Q: The target is NrdH-redoxin from Mycobacterium avium complex: MAPLIVKLYSLPGSQCPGCKATKREFSHPKKRHIPYEEIRLDTTPGAVDYVKSLGYVQSPVVVVDYGDGVTLSWSGHQPTKIDQLRATLSETLSD

The starting nanobody, numbered sequentially along its chain, is: EVQLVESGGGVVQPGGSLRLSCVASRITVATPIMAWYRQTPGNQRDWLATIFDPDQINYADSVKGRFTVSRDNAKNTVYLQMNSLRPEDTALYYCRDVIRNYWGQGTLVTVSS

The predicted pose of the binder on its target:
């Protein structure tokens, strides 16, 4: 099983309510934690161009790398996609 | 345990079409992330497309507009519709259960004039 890599492209929470909500779900105290790398769009060279190349114009952008060319991404706060990601992580840890 | 069986390969002329199938035998567990790859002798497997349940499909640039992935969950089957085939599409085609990292044995597609 290849390890999952989760990246969160974000803005400060005062500018991005969806970023705040997504981080809260990733680190929810009563749910399985989703480890992630935060990449700030406002301070990271190239990050804005990268998420635009994926077709996104709003934050946050989540990129999940499953290895071997398989990636999943989305923009905005999407609780259903986060729940599915958490379920996937639970399956990989049963190894 | 998941077993993946690809089928639908064959010989076709350039510009032709083929539809590949990937049947998963595991009854009790959905396969929410399935991917298609191809491989030519002496080369690494090339990623072509991924279908994420419920509704997201990603394609490699080399096949966008020509290949289409679809799914029939009642049959535990993922399909790869290949249109406008070219000689460079000649390869062994594999499906993969991405979460469990299982691979099929492959189905051969030959595109020759």
């Amino acid at each position: 099983m290849a390890p999952l890599i989760v990246k969160l492209y974000s803005l400060p929470g005062s500018q991005c309510p969806g970023c705040k909500a997504t981080k809260r779900e990733f680190s929810h105290p009563k749910k399985r934690h989703i480890p992630y790398e935060e990449i700030r769009l406002d301070t990271t060279p190239g990050a804005v161009d990268y998420v635009k190349s994926l077709g996104y114009v709003q934050s946050p952008v989540v990129v999940v790398d499953y290895g071997d060319g398989v990636t999943l991404s989305w923009s905005g706060h999407q609780p259903t996609k986060i729940d599915q990601l958490r379920a996937t992580l639970s399956e990989t840890l049963s190894d | 345990e998941v077993q993946l069986v690809e089928s639908g390969g064959g010989v076709v002329q350039p510009g032709g079409s083929l539809r590949l199938s990937c049947v998963a035998s595991r009854i009790t567990v959905a396969t929410p992330i399935m991917a298609w790859y191809r491989q030519t002798p002496g080369n690494q497997r090339d990623w072509l497309a991924t279908i994420f349940d419920p509704d997201q499909i990603n394609y490699a640039d080399s096949v966008k507009g020509r290949f289409t992935v679809s799914r029939d969950n009642a049959k535990n089957t993922v399909y790869l519709q290949m249109n406008s085939l070219r000689p460079e599409d000649t390869a062994l085609y594999y499906c993969r259960d991405v979460i469990r990292n299982y691979w099929g044995q492959g189905t051969l597609v030959t595109v020759s004039s």

A: All structures and binding changes here are computed from modelled interfaces, not measured.

Q: What happens with F to Y at binder position 52 and V to F at position 98?

A: Predicted affinity falls, so the starting design remains the template. There, F52 lies against target Y66, V70, T71 and L72, and V98 shares Y66 and V70. The variant cannot be placed reliably. Added bulk may crowd this patch, but the substitutions' effects cannot be separated.

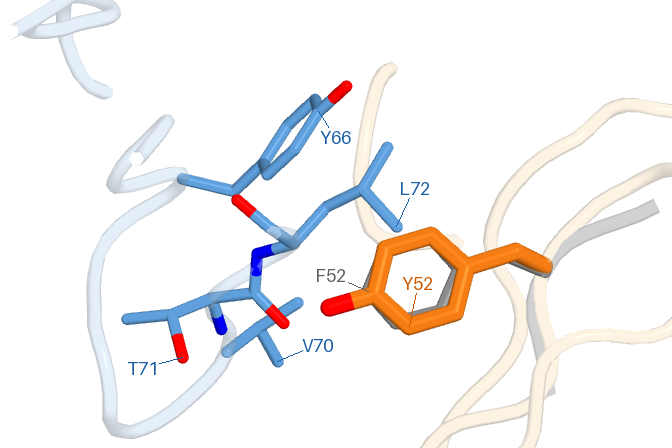
F to Y at position 52, overlaid on the earlier pose, with the old side chain gray, the new orange, and target Y66, V70, T71 and L72 blue. Throughout, dashed lines are the polar contacts of just the one model drawn; some don't hold up in repeat predictions, and the text doesn't count them.

Q: And R to K at position 96?

A: Predicted affinity rises, making this the template. In CDR3, lysine keeps the salt bridge to target D68 but gives up arginine's packing there and its hydrogen bond to the target G67 backbone. Binder W47 and F52 also lose some packing, so the contacts don't explain the gain.

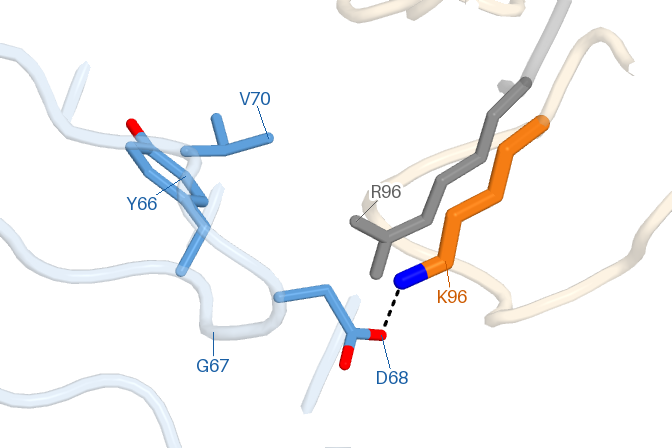
R to K at position 96, with target G67 and D68.

Q: What about N to G at position 58 with K to R at position 96?

A: This variant is far inferior by the score and has no dependable pose. Glycine removes the side chain that hydrogen-bonds to the target T71 backbone, while arginine undoes the previous substitution. Both may contribute.

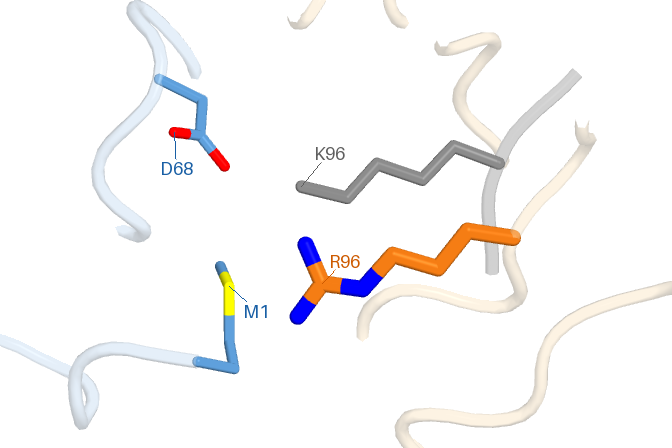
K to R at position 96, with target M1 and D68.

Q: How does D to N at position 53 fare?

A: It is predicted to strengthen binding and is carried forward. Either side chain only grazes target Q84 from CDR2. Removing a negative charge may suit a site with several acidic residues, though no new contact shows this.

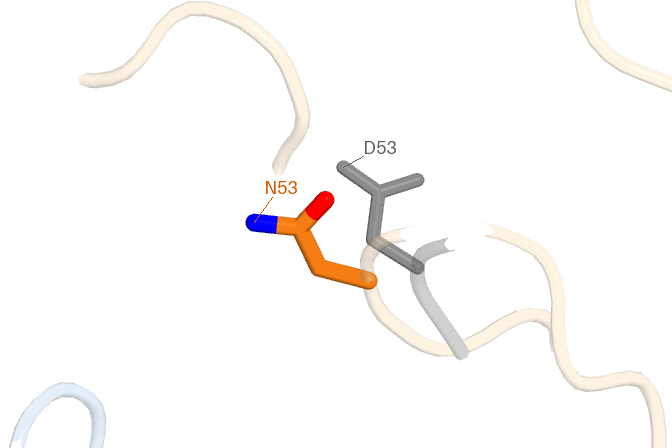
D to N at position 53, with no target residue close enough to draw.

Q: And V to I at position 98 with R to I at position 100?

A: Predicted affinity falls sharply, and no reliable pose emerges. Isoleucine cannot reproduce R100's salt bridge to target E91, and a larger residue at 98 may fit poorly against target Y66 and V70.

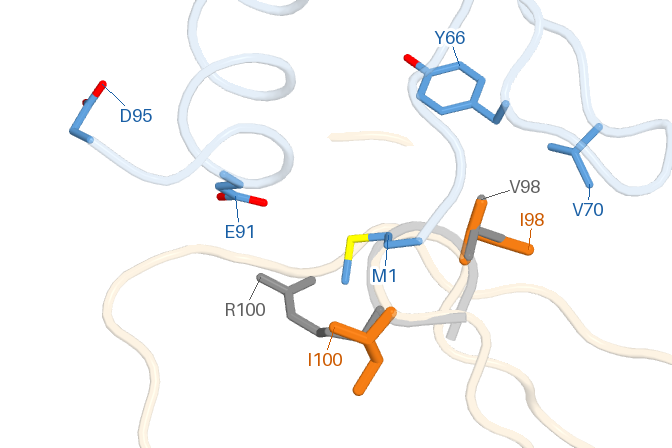
V to I at position 98 and R to I at position 100, with target Y66, V70, E91 and D95.

Q: What does P to K at position 54 do?

A: It is expected to reduce affinity greatly. Proline only brushes target Q84, and the variant's placement is uncertain. A long, charged side chain may be hard to accommodate in this part of CDR2.

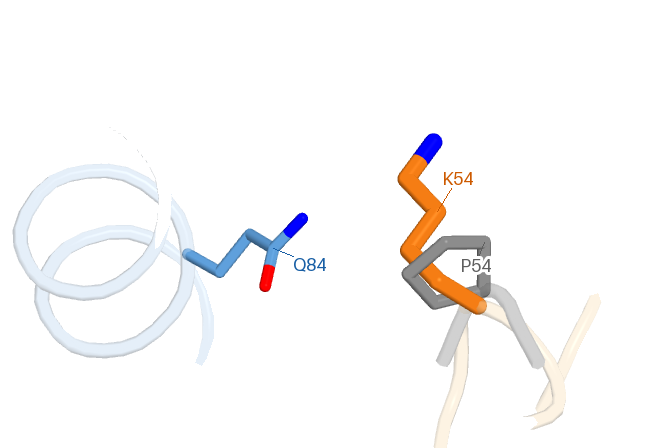
P to K at position 54, overlaid on the earlier pose, with target Q84.

Q: And V to Y at position 29?

A: That is predicted to weaken binding. Valine in CDR1 rests against target E91, whereas tyrosine hardly meets it, suggesting that the ring cannot settle into the same space.

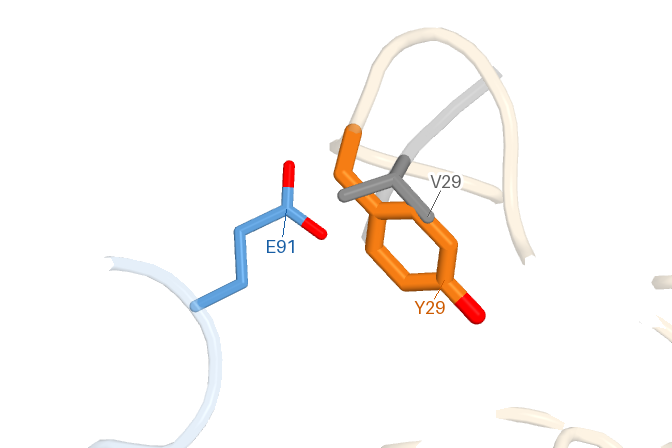
V to Y at position 29, with target E91.

Q: What about F to V at position 52?

A: Predicted affinity falls steeply, with no trustworthy pose. Valine is hydrophobic too, but probably too short to span target Y66, V70 and L72 as the ring does.

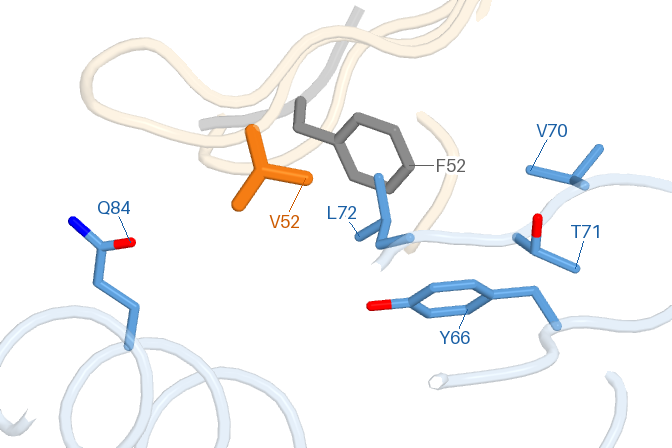
F to V at position 52, with target Y66, V70 and L72.

Q: And A to V at position 35 with F to L at position 52?

A: The pair is far inferior by the score and cannot be positioned with confidence. Binder A35 only skims target V70, while F52 covers the hydrophobic patch. Losing the flat ring is a plausible cause, though crowding at 35 could also matter.

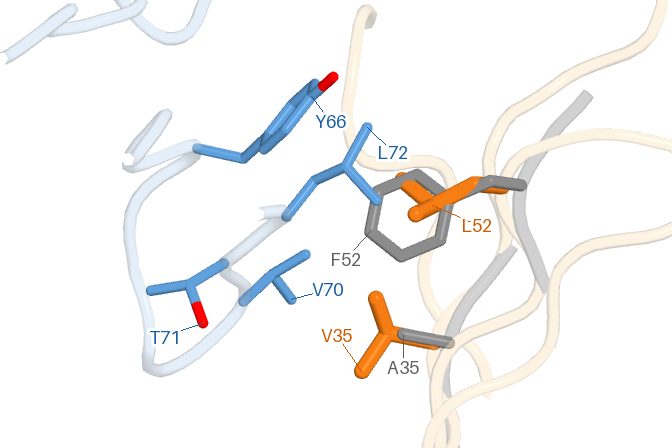
A to V at position 35 and F to L at position 52, overlaid on the earlier pose, with target Y66, V70 and L72.

Q: How about P to G at position 54 with I to V at position 99?

A: Together they are expected to enhance affinity, and both enter the template. Glycine, like proline, just grazes target Q84, and valine trades isoleucine's packing against target Y66, T88 and T92 for glancing contacts. However, binder N53 gains hydrogen bonds to target T88 and the Q84 backbone. Either substitution might help it settle against this helix.

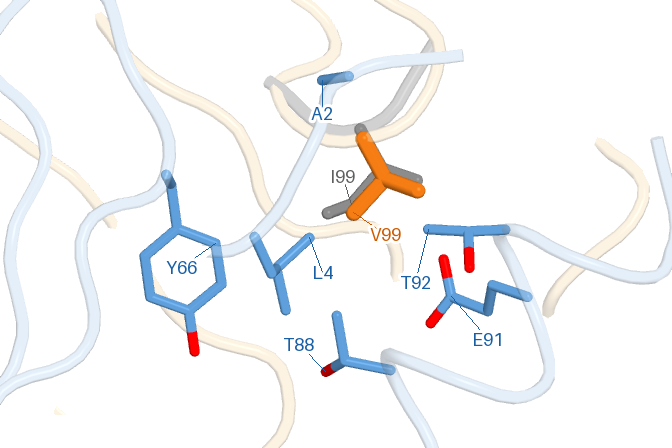
I to V at position 99, with target Y66, T88, E91 and T92.

Q: And I to V at position 33 with G to I at position 54?

A: Predicted affinity falls. The shorter V33 nearly loses touch with target Y66, although I54 now presses against target K81 and Q84, and binder N53 adds a hydrogen bond to Q84. Lost packing or reduced loop flexibility may outweigh those gains.

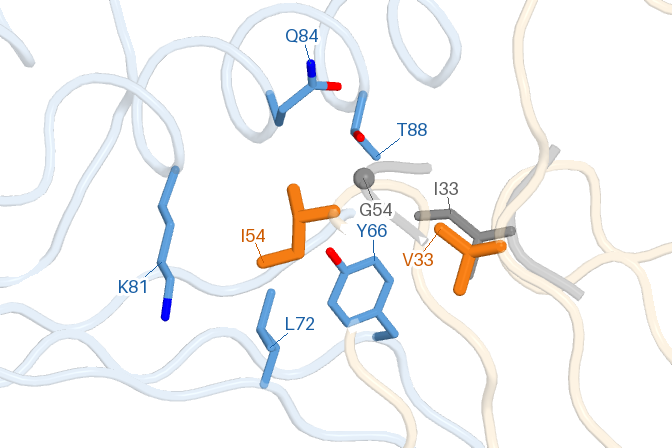
I to V at position 33 and G to I at position 54, with target Y66, K81 and Q84.

Q: What does K to R at position 96 do alone?

A: It is inferior by the score, so lysine stays. Arginine keeps the salt bridge to target D68 and adds packing, yet loses this comparison again. More contact need not mean higher predicted affinity.

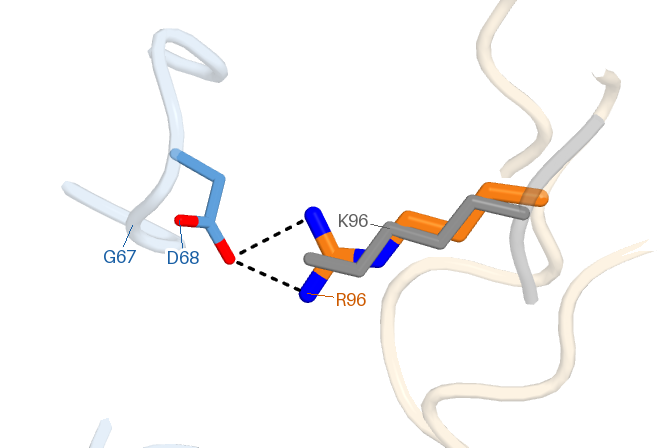
K to R at position 96, with target G67 and D68.

Q: And T to Y at position 50?

A: This is predicted to weaken binding substantially. Threonine sits against target V70, and the variant has no convincing pose, perhaps because the ring lacks room beside the target strand.

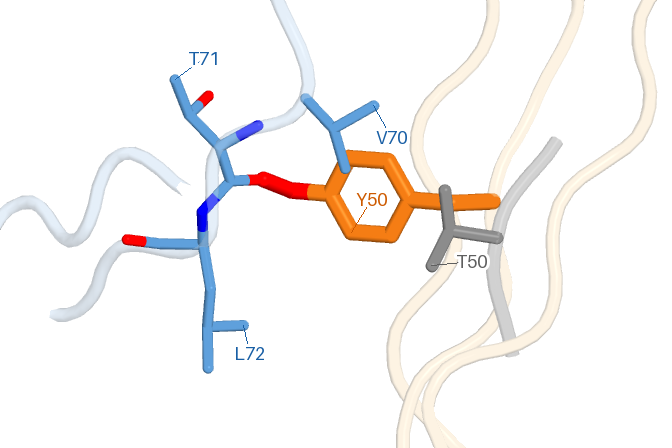
T to Y at position 50, with target V70, T71 and L72.

Q: What about V to F at position 29 with N to F at position 53?

A: Predicted affinity falls a long way, and the pose is uncertain. Phenylalanine lacks the amide that lets N53 hydrogen-bond to target Q84 and T88. A ring at 29 may also spoil packing against target E91, as with tyrosine.

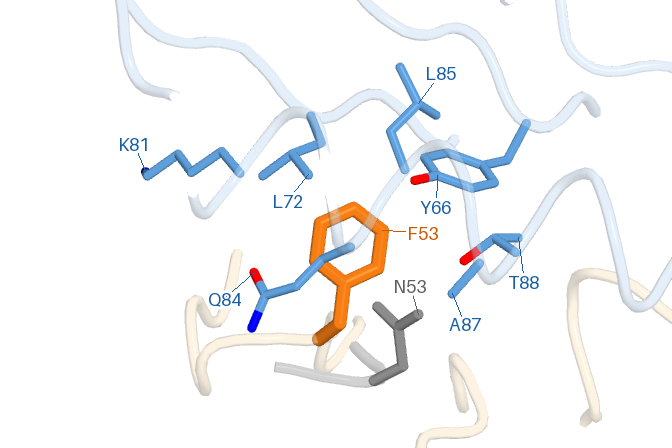
N to F at position 53, with target Q84 and T88.

Q: And V to M at position 29 with V to I at position 99?

A: They are expected to reduce affinity markedly. Isoleucine regains its packing against target Y66, T88 and T92, but methionine loses target E91 and finds no stable partner. That loss may matter, though neither substitution is isolated.

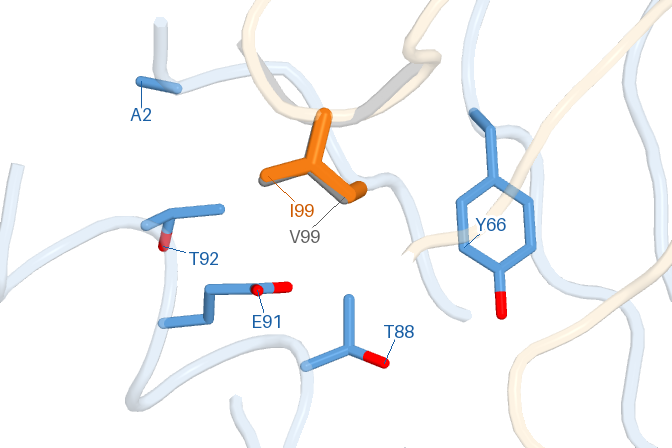
V to I at position 99, with target Y66, T88 and T92.

Q: How does V to F at position 98 fare alone?

A: It is far inferior by the score. The ring still meets target Y66 and V70, and binder W47 and V99 gain packing. But binder Y37 loses its hydrogen bond and packing with target D68, and binder Q56 loses its hydrogen bond to target K81. The bulk seems to shift the interface.

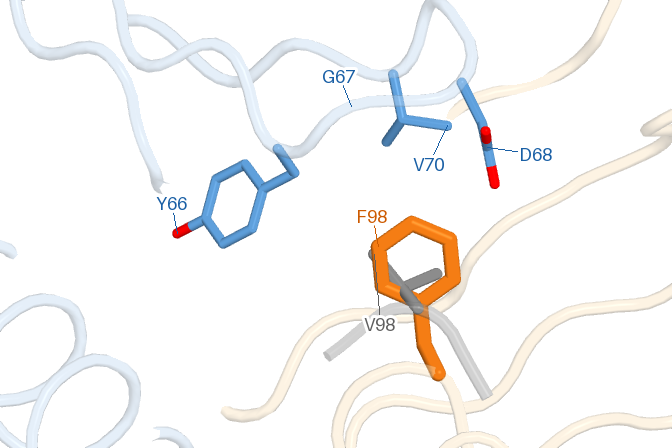
V to F at position 98, with target Y66, D68 and V70.

Q: And N to M at position 58?

A: Predicted affinity falls heavily, leaving no reliable pose. Methionine cannot replace asparagine's hydrogen bond to the target T71 backbone, and its length may obstruct the fit.

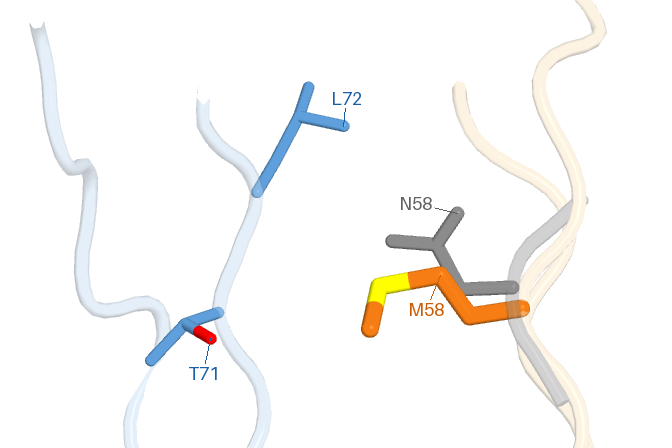
N to M at position 58, with target T71 and L72.

Q: What about N to T at position 58 with R to K at position 100?

A: Predicted affinity rises, and both are kept. Threonine only brushes target T71 and L72, so the backbone hydrogen bond appears dispensable. Lysine preserves the salt bridge that arginine makes to target D95 in the template, and both K100 and binder V99 gain packing against target E91. This may offset binder Q56 losing its bond to target K81, and binder D97 approaching the similarly charged E91. Neither substitution can take sole credit.

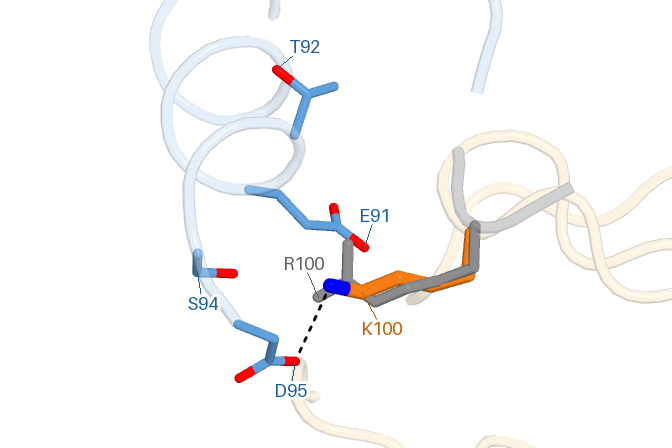
R to K at position 100, with target E91 and D95.

Q: Which design is best overall?

A: That variant, which is far superior to the start by the score and has a confidently modelled interface. It carries N53, G54, T58, K96, V99 and K100: EVQLVESGGGVVQPGGSLRLSCVASRITVATPIMAWYRQTPGNQRDWLATIFNGDQITYADSVKGRFTVSRDNAKNTVYLQMNSLRPEDTALYYCKDVVKNYWGQGTLVTVSS

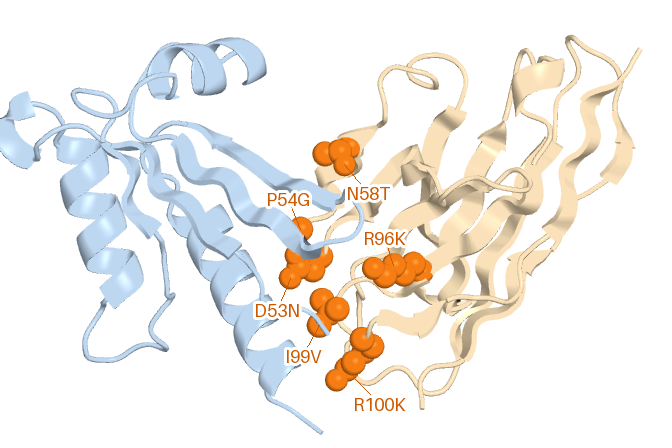
The final complex, with the target pale blue, the binder pale orange and the changed side chains as orange spheres.

Q: What does this target want from a binder?

A: The predictions favor closely sized packing around target Y66, V70 and L72, supplied by binder I33, T50, aromatic F52 and compact V98. Beside that patch, binder Y37 and K96 hold target D68 through a backbone hydrogen bond and a salt bridge, with lysine preferred to arginine.

Along the target helix, they favor a neutral hydrogen-bonding residue, binder N53, facing Q84 and T88, and the small hydrophobic V29 against E91. Binder G54, T58, V99 and K100, whose positive charge meets target D95, are supported only as parts of paired substitutions.

They argue against rings at binder positions 29, 50 and 98, long side chains at 54 and 58, and giving up the ring at 52.